The target is a lysozyme inhibitor LprI N-terminal domain-containing protein from Marinobacterium, and the sequence shown may be one domain of it.

Target sequence: MTVRQGSAAACLMFSLTLAGCQTLSLPFGDSAPKAEPEVAVSAAPESRPQARLTKATLPASADLNWEPKLDQPIAQLEAQMALEETQKAKNHTLSSIAYLWDTQLYLLFKDTLDYLPEAAQRREVEKQNLWLDQRAEAMTRAFLNDKDGEVARFAAGQAFIDETRKRIEELEKLRELVVIQ

The site is mostly helical. One stretch offers the target's Leu94, Ser95, Ala98 and Tyr99, a second offers Asp133, Glu137, Met139, Thr140, Phe143 and Leu144, and a third offers Arg153, Gly157 and Phe160. So greasy patches lie beside two acids, Asp133 and Glu137.

The binder is a nanobody, numbered straight along the chain.

Starting binder: QVQLVESGGGVVQPGRSLRLSCAASGSLSSFTIMGWYRQAPGKQRELVASITPRTGATNYADSVKGRFTISRDNSKNTMYLQMNSLKPEDTAVYYCYAARFSGGGIDFGDIEVYWGQGTQVTVSS

Predicted complex (target, then binder):
């Protein structure tokens, strides 16, 4: 939350509204200030064998004691959208909400890959790419469902969010399994 | 501007086959999704089949599964719909479509959808 919000968050929101920003790949999930995590390798004293086993089988990211949640910003944008009076304003706010859900999916997916052996990583990437096509089809179907311009765009955005949330739930289940805890 | 041109429609007896073609004026790989919709008189347009040009992944309406096969040839910029075991209820104007999502698909004002003019398929005895 710290400086990370500085510019980076604002840039993401601004870039999203400018439409020139793609789905931001994890631009700044790295080395946040909490990155001086008390967690870094510091498990050393209590368990060289056990800590070594734990550290040998888990990625360094497992020790990261920083996991921002986007629920509150999303809820704030949803409340803002409920008060907006034009479809264009609602579509603009929905695009920001969709970007936050997409960012959350991306971060979860990348984190999950850290726990997988390379062959499984490749399989999950292939599955995710196929899933991206499924989301695009759902958006297209929603867009084409006899709705007029701006209403059709809103429907596509809602389909984007709905599919993204379903996929997040699926990945959260996978994440629990690969963490083994 | 992308242009899509359908061909291959016609009048056939029940149980026979037709193959529809949709020629695109540009590369198919530039589209996120392509496919076919159909519209019978007095009915809403309905999805028949779709394909992702990049991967070849397909989707079908329940009413055509097992009878219709969608495919594409990226080297000819053409999408196909093989329609086997045609039934009178398949009678409709068939439209090919293609869509792409500029900006990664998040800016919903960047959804581009292109349609062909349609080709008539009539199944009657």

At the start, the binder's CDR3 does most of the work: Phe108 sits among Leu94, Ala98, Met139 and Gly157, while Ile106 meets Tyr99 and Phe160. In CDR2, Ser50 and Asn59 hydrogen-bond to Glu137. Structures and binding outcomes alike are a model's predictions here; no assay has tested them.

Each mutant below is compared with the parent sequence, the best design so far. Try answering before you read on.

## I33V and A57R

Before I put I33V and A57R on the order sheet, tell me: do they hurt binding to the target? No, the pair is predicted to help. In CDR1, Ile33 touches the target's Thr140; Val33 touches Ala136 and Glu137 as well. In CDR2, Ala57 has only a slight brush with Leu130, whereas Arg57 lies against Asp133 and Gln134. A positive side chain probably suits this acidic patch, though the pose also shifts and the two mutations aren't separated. Both join the parent sequence.

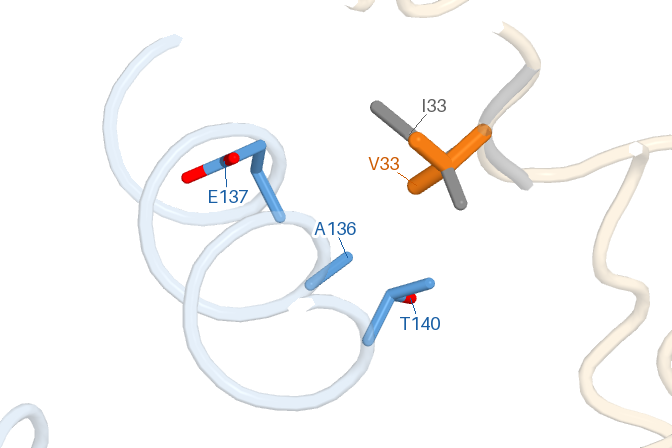
I33V with the old binder laid onto the new pose, near target residues Ala136, Glu137 and Thr140; the old side chain is gray, the new one orange and the target blue. These views use one predicted model apiece and draw its polar contacts as dashes; only those that persist from model to model count as bonds in the text.

## T52H, F101Y and G109D

If you tried T52H, F101Y and G109D in the binder, what outcome for binding would you anticipate? A steep decline, by prediction. In CDR2, Thr52 hydrogen-bonds to the target's Asp133; His52 still touches that residue but loses the bond. In CDR3, Tyr101 gains a hydrogen bond to Thr140 and gives up Ala136. Asp109, also in CDR3, brings a negative charge near the target's Glu150, and that repulsion may be part of the trouble. The parent sequence stays as it was.

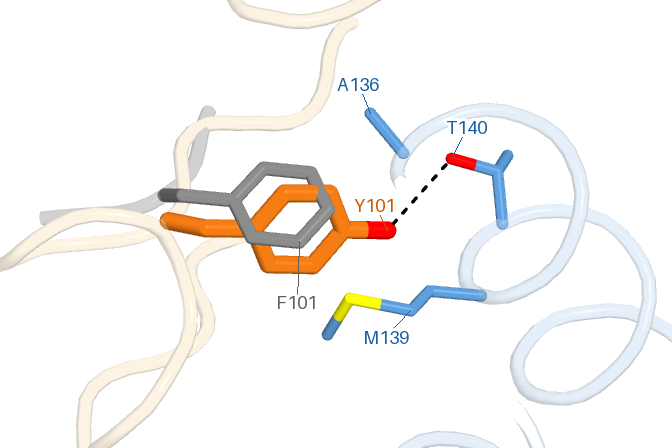
F101Y, drawn with target residues Ala136, Met139 and Thr140.

## S50M and I106G

Would S50M and I106G disrupt binding to the target? Yes, binding is predicted to be badly disrupted. Met50, in CDR2, actually gains contacts with the target's Glu137, Thr140 and Arg141. In CDR3, Ile106 lies against Tyr99, Asp102 and Phe160, and Gly106 leaves little more than a light touch on Ser95. Glycine has no side chain to fill that greasy spot, which likely costs more than Met50 brings. Neither mutation is kept.

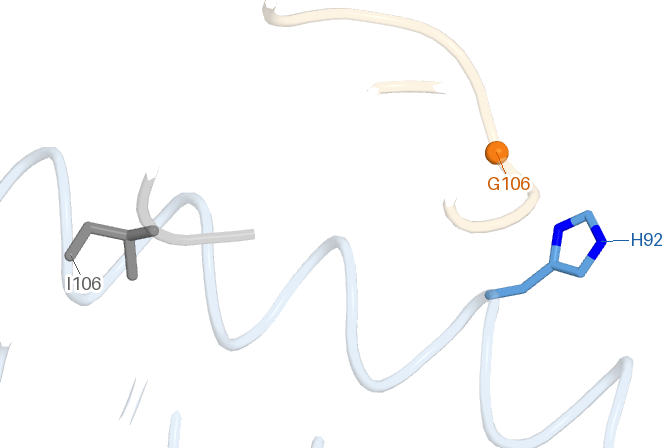
I106G with the old binder laid onto the new pose, near the target's His92.

## T52V, A99V and G109N

Before T52V, A99V and G109N go on the order sheet, tell me: do they hurt binding? No, this mutant is predicted to bind better. Val52 gives up the hydrogen bond to the target's Asp133 but reaches Glu137 as well as Asp133. Val99, in CDR3, makes only slight contact. Asn109 now touches the target's Asn91, and its backbone hydrogen-bonds to Arg153. Unlike glycine, asparagine has a polar side chain to offer, which may help, but the three changes come together. All three are carried forward.

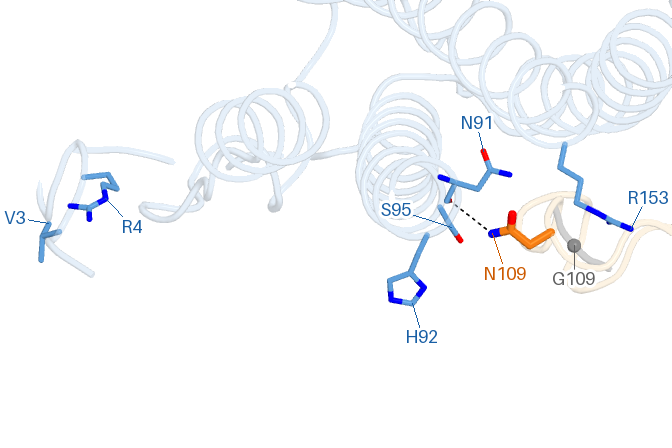
G109N, with target residues Asn91, His92, Ser95 and Arg153 among those drawn.

## V52L, R57S and F108L

If you tried V52L, R57S and F108L, what would you anticipate for binding? Essentially no change, by prediction. Leu52 keeps Asp133 and loses Glu137. Ser57 trades the arginine's salt bridge with Glu137 for a hydrogen bond to Asp133. In CDR3, Leu108 still lies against the target's Leu94, Ser95, Arg153 and Gly157. Leucine is greasy like phenylalanine, so it is probably a tolerable stand-in here. With no gain to show, the parent sequence stays as it was.

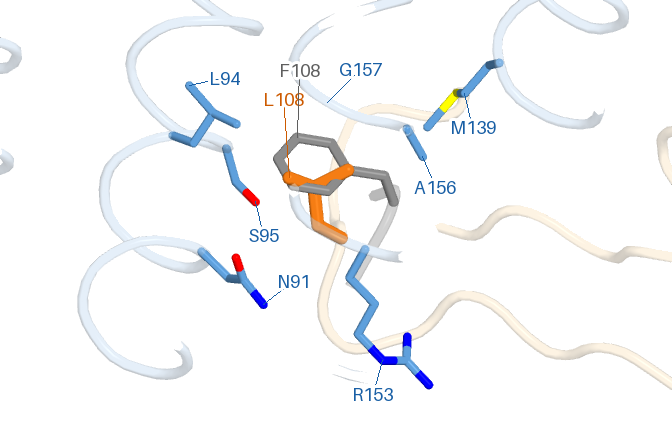
F108L, shown with target residues Leu94, Ser95, Met139, Arg153 and Gly157.

## G103E and I106P

Would G103E and I106P disrupt binding to the target? No, they are predicted to enhance it. Both sit in CDR3. Residue 103 has no lasting contact with the target either before or after. Pro106 meets the same three target residues as Ile106 did: Ala98, Tyr99 and Phe160. Proline, unlike glycine, keeps a greasy side chain in this spot, but the contacts don't explain why the mutant improves on isoleucine. The pose shifts a little, and both mutations enter the parent sequence.

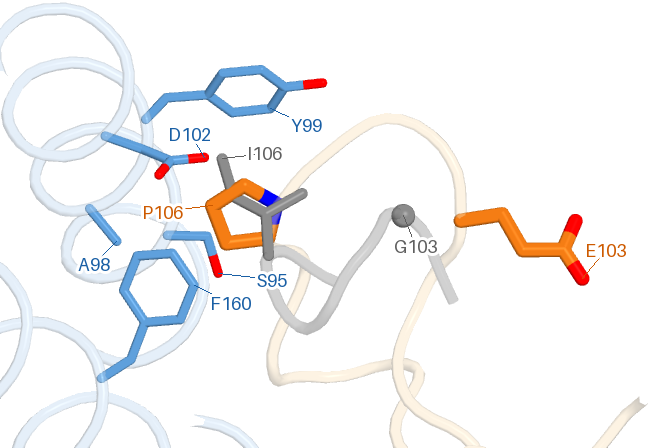
I106P and G103E, with target residues Ala98, Tyr99 and Phe160 among those drawn.

## R57F, T58G and N109K

Before I order R57F, T58G and N109K, tell me: do they hurt binding? Yes, binding is predicted to suffer. Phe57 touches more of the target than Arg57 did, adding Gln134 and Glu137, yet it loses the salt bridge with Asp133. Thr58, also in CDR2, gives up only a slight contact. Asn109's side chain bonds to Asn91 and to the backbone of Lys88; Lys109 loses both, keeping a backbone bond to Arg153. Next to an acid, a greasy ring is probably a poor trade for a positive charge. The parent sequence is unchanged.

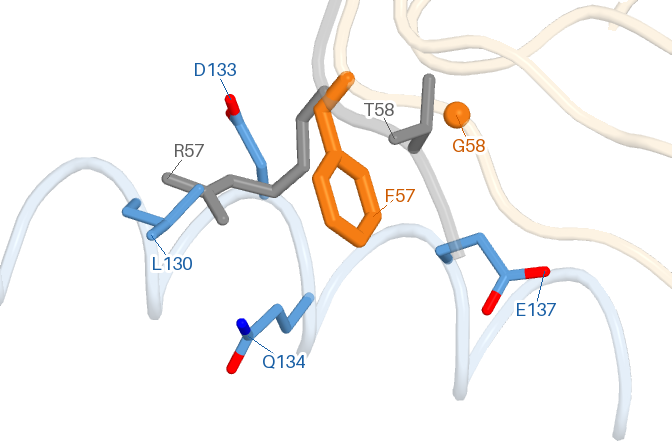
R57F and T58G, near target residues Leu130, Asp133, Gln134 and Glu137.

## S50D, D107Q and I111F

If you tried S50D, D107Q and I111F, what outcome would you anticipate? A large decline, by prediction. Asp50 forms a salt bridge with the target's Arg141 but sits close to Glu137, which is also negative. Gln107, in CDR3, loses a faint contact with Ser95. Ile111, near the end of CDR3, touches Phe143 and Arg153 and hydrogen-bonds to Arg153 through its backbone. Phe111 loses Arg153 altogether, turning to Met139 and Ala156. The larger ring may be too bulky for isoleucine's place. None of the three is kept.

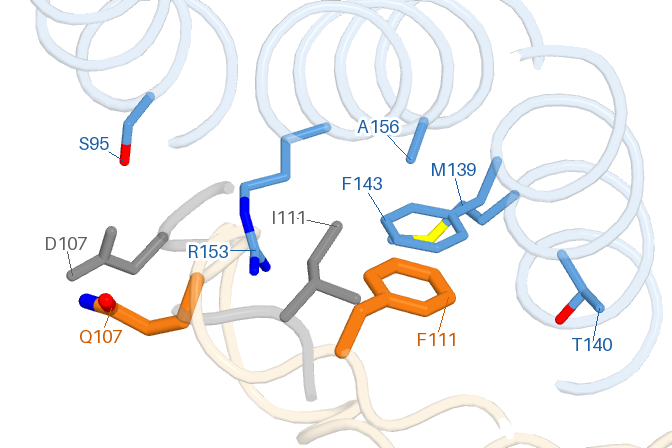
I111F and D107Q, with target residues Met139, Phe143, Arg153 and Ala156 among those drawn.

## S50T and F108T

Would S50T and F108T disrupt binding to the target? Yes, the prediction is weaker binding. Thr50 touches Glu137 as lightly as Ser50 does. The bigger change is in CDR3, where Phe108 is surrounded by Leu94, Ala98, Met139, Gly157 and Phe160. Thr108 gains hydrogen bonds to Ser95 and Arg153 but loses all of those greasy neighbors. It is probably too small and too polar for the pocket. The parent sequence stays put.

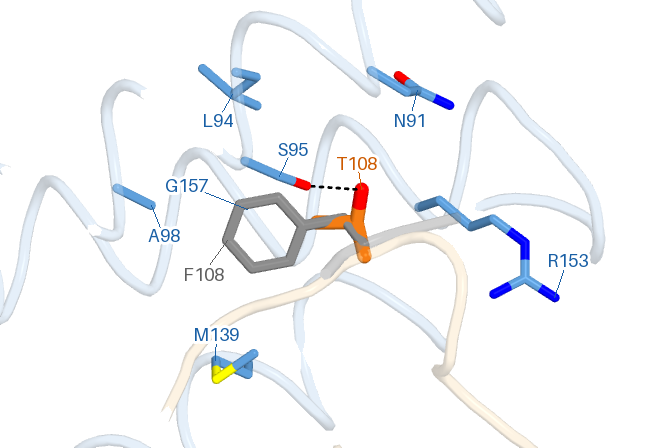
F108T, drawn with target residues Leu94, Ala98, Met139, Arg153 and Gly157.

## V52A and F108Y

Before V52A and F108Y reach the order sheet, tell me: do they hurt binding? Yes, binding is expected to suffer. Ala52 is shorter than valine and loses the target's Glu137, keeping Asp133. Tyr108 holds on to Ala98, Met139, Gly157 and Phe160 but drops Leu94, Ser95 and Arg153, along with a backbone hydrogen bond to Ser95. Tyrosine's added hydroxyl is likely unwelcome in so greasy a pocket. Both mutations are set aside.

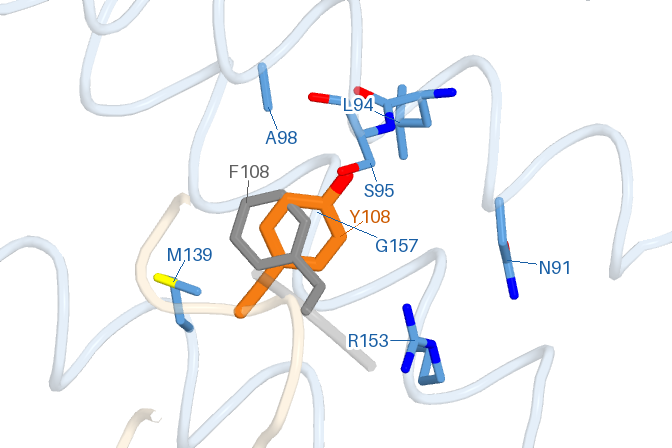
F108Y with the old binder laid onto the new pose, near target residues Leu94, Ser95, Met139 and Arg153.

## T58I, N59G and N109E

If you tried T58I, N59G and N109E, what would you anticipate for binding? A decline, by prediction. Ile58 loses a slight contact with Glu137. Glu109 swaps Lys88 and Asn91 for hydrogen bonds to the target's His92, so that position stays busy. Asn59, in CDR2, hydrogen-bonds to Glu137, and Gly59 makes no lasting contact. Glycine has no side chain to replace that bond, which may account for some of the loss. The parent sequence remains as it was.

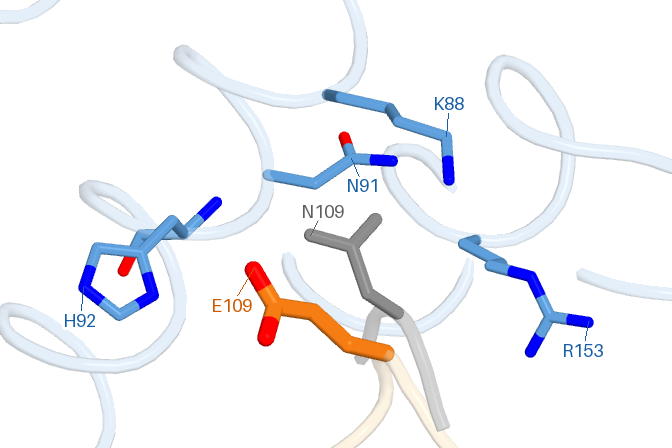
N109E, shown with target residues Lys88, Asn91, His92 and Arg153.

## R57I and I111Y

Would R57I and I111Y disrupt binding to the target? Yes, severely, according to the prediction. Ile57 still touches Leu130 but loses Asp133, salt bridge included. Tyr111 lies against Met139 and Phe143 and, like Phe111 earlier, loses both its packing on Arg153 and the backbone hydrogen bond to it. Isoleucine carries no charge to pair with the acid, a likely part of the cost. Neither mutation is carried forward.

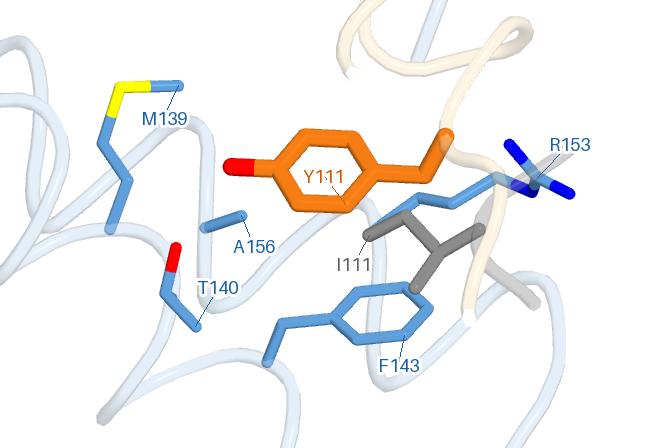
I111Y, with target residues Met139, Phe143, Arg153 and Ala156 among those drawn.

## T55S, D107N and D110A

Before I put T55S, D107N and D110A on the order sheet, tell me: do they hurt binding? No, they are predicted to improve it. In CDR2, Ser55 keeps the hydrogen bond to the target's Asp133 but loses some packing. In CDR3, Asn107 brushes Ser95 much as Asp107 did, and residue 110 has no lasting contact before or after. The contacts don't explain the gain, and nothing here shows which mutation matters. All three join the parent sequence.

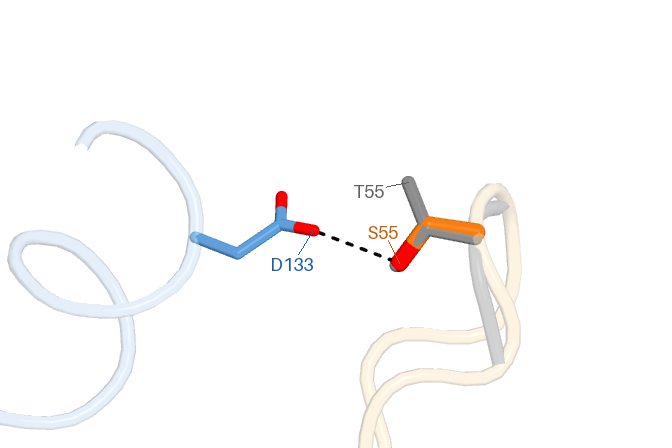
T55S, beside the target's Asp133.

## S50R and F108Y

If you tried S50R and F108Y, what outcome would you anticipate? A steep decline, by prediction. Arg50 still touches Glu137 but loses serine's hydrogen bond to it, so a positive charge near that acid is no rescue here. Tyr108 gains a hydrogen bond to the target's Asp102 while losing Leu94, Met139, Arg153 and Gly157. As before, the polar hydroxyl probably fits this pocket poorly. The pose shifts, and Val33 loses Thr140. The parent sequence is untouched.

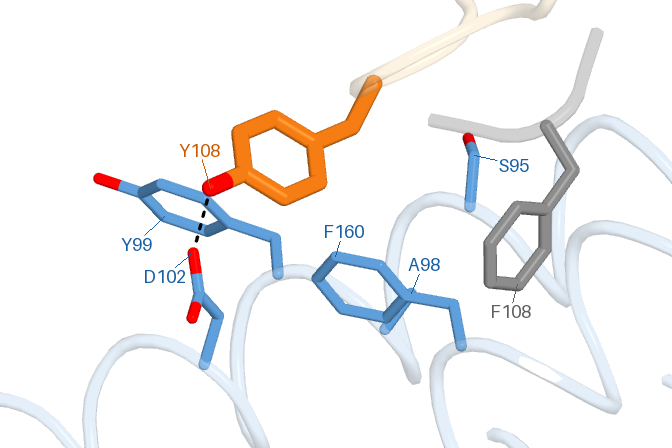
F108Y with the old binder laid onto the new pose, near target residues Ser95, Ala98, Tyr99, Asp102 and Phe160.

## N107F and I111L

Would N107F and I111L disrupt binding to the target? Yes, binding is predicted to be badly disrupted. Phe107 gains contact with the target's Tyr99. Leu111 keeps Phe143 and the backbone bond to Arg153, losing only its packing on Arg153. Elsewhere, the binder's Tyr97 and Phe101 both lose Thr140. These changes look too modest to explain so large a drop. Neither mutation is kept.

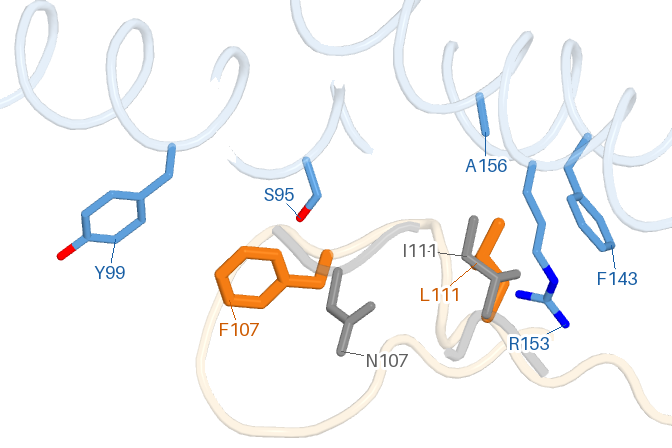
I111L and N107F, with target residues Tyr99, Phe143, Arg153 and Ala156 among those drawn.

## The final design

The best design is the mutant that added T55S, D107N and D110A. Against the start it carries I33V, T52V, T55S, A57R, A99V, G103E, I106P, D107N, G109N and D110A, and it is predicted to bind far better.

Final binder: QVQLVESGGGVVQPGRSLRLSCAASGSLSSFTVMGWYRQAPGKQRELVASIVPRSGRTNYADSVKGRFTISRDNSKNTMYLQMNSLKPEDTAVYYCYAVRFSEGGPNFNAIEVYWGQGTQVTVSS

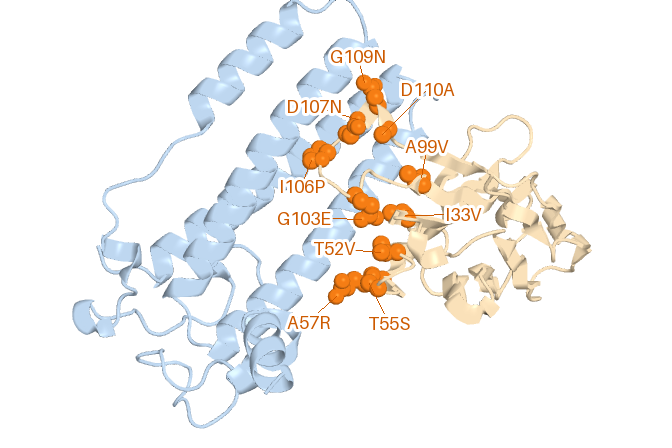
The whole final complex, with the target pale blue, the binder pale orange and the side chains that differ from the start as orange spheres.

## What this target wants from a binder

Every mutant here combines mutations, so these lessons are leanings.

The predictions favor a large, greasy side chain at 108, set among the target's Leu94, Ala98, Met139 and Gly157. Phenylalanine stays the choice and leucine appears tolerable; avoid threonine and tyrosine. At 106, facing Tyr99 and Phe160, keep something greasy: proline is in the best design, while glycine appears in a much weaker one. At 111, keep isoleucine, since mutants with phenylalanine, tyrosine or leucine all fall far behind.

Facing Asp133 and Glu137, the predictions favor arginine at 57. Serine there came through without loss, but phenylalanine and isoleucine did not. Valine suits 52, with leucine about equal; histidine and alanine accompany losses. Keep serine at 50, where methionine, aspartate, threonine and arginine all appear in weaker mutants, and keep Asn59 for its bond to Glu137.

At 109, neutral, polar asparagine is favored, reaching Asn91 and Lys88; aspartate, glutamate and lysine all come with losses. Finally, some gains came with mutations that barely meet the target, so contacts alone don't tell the whole story.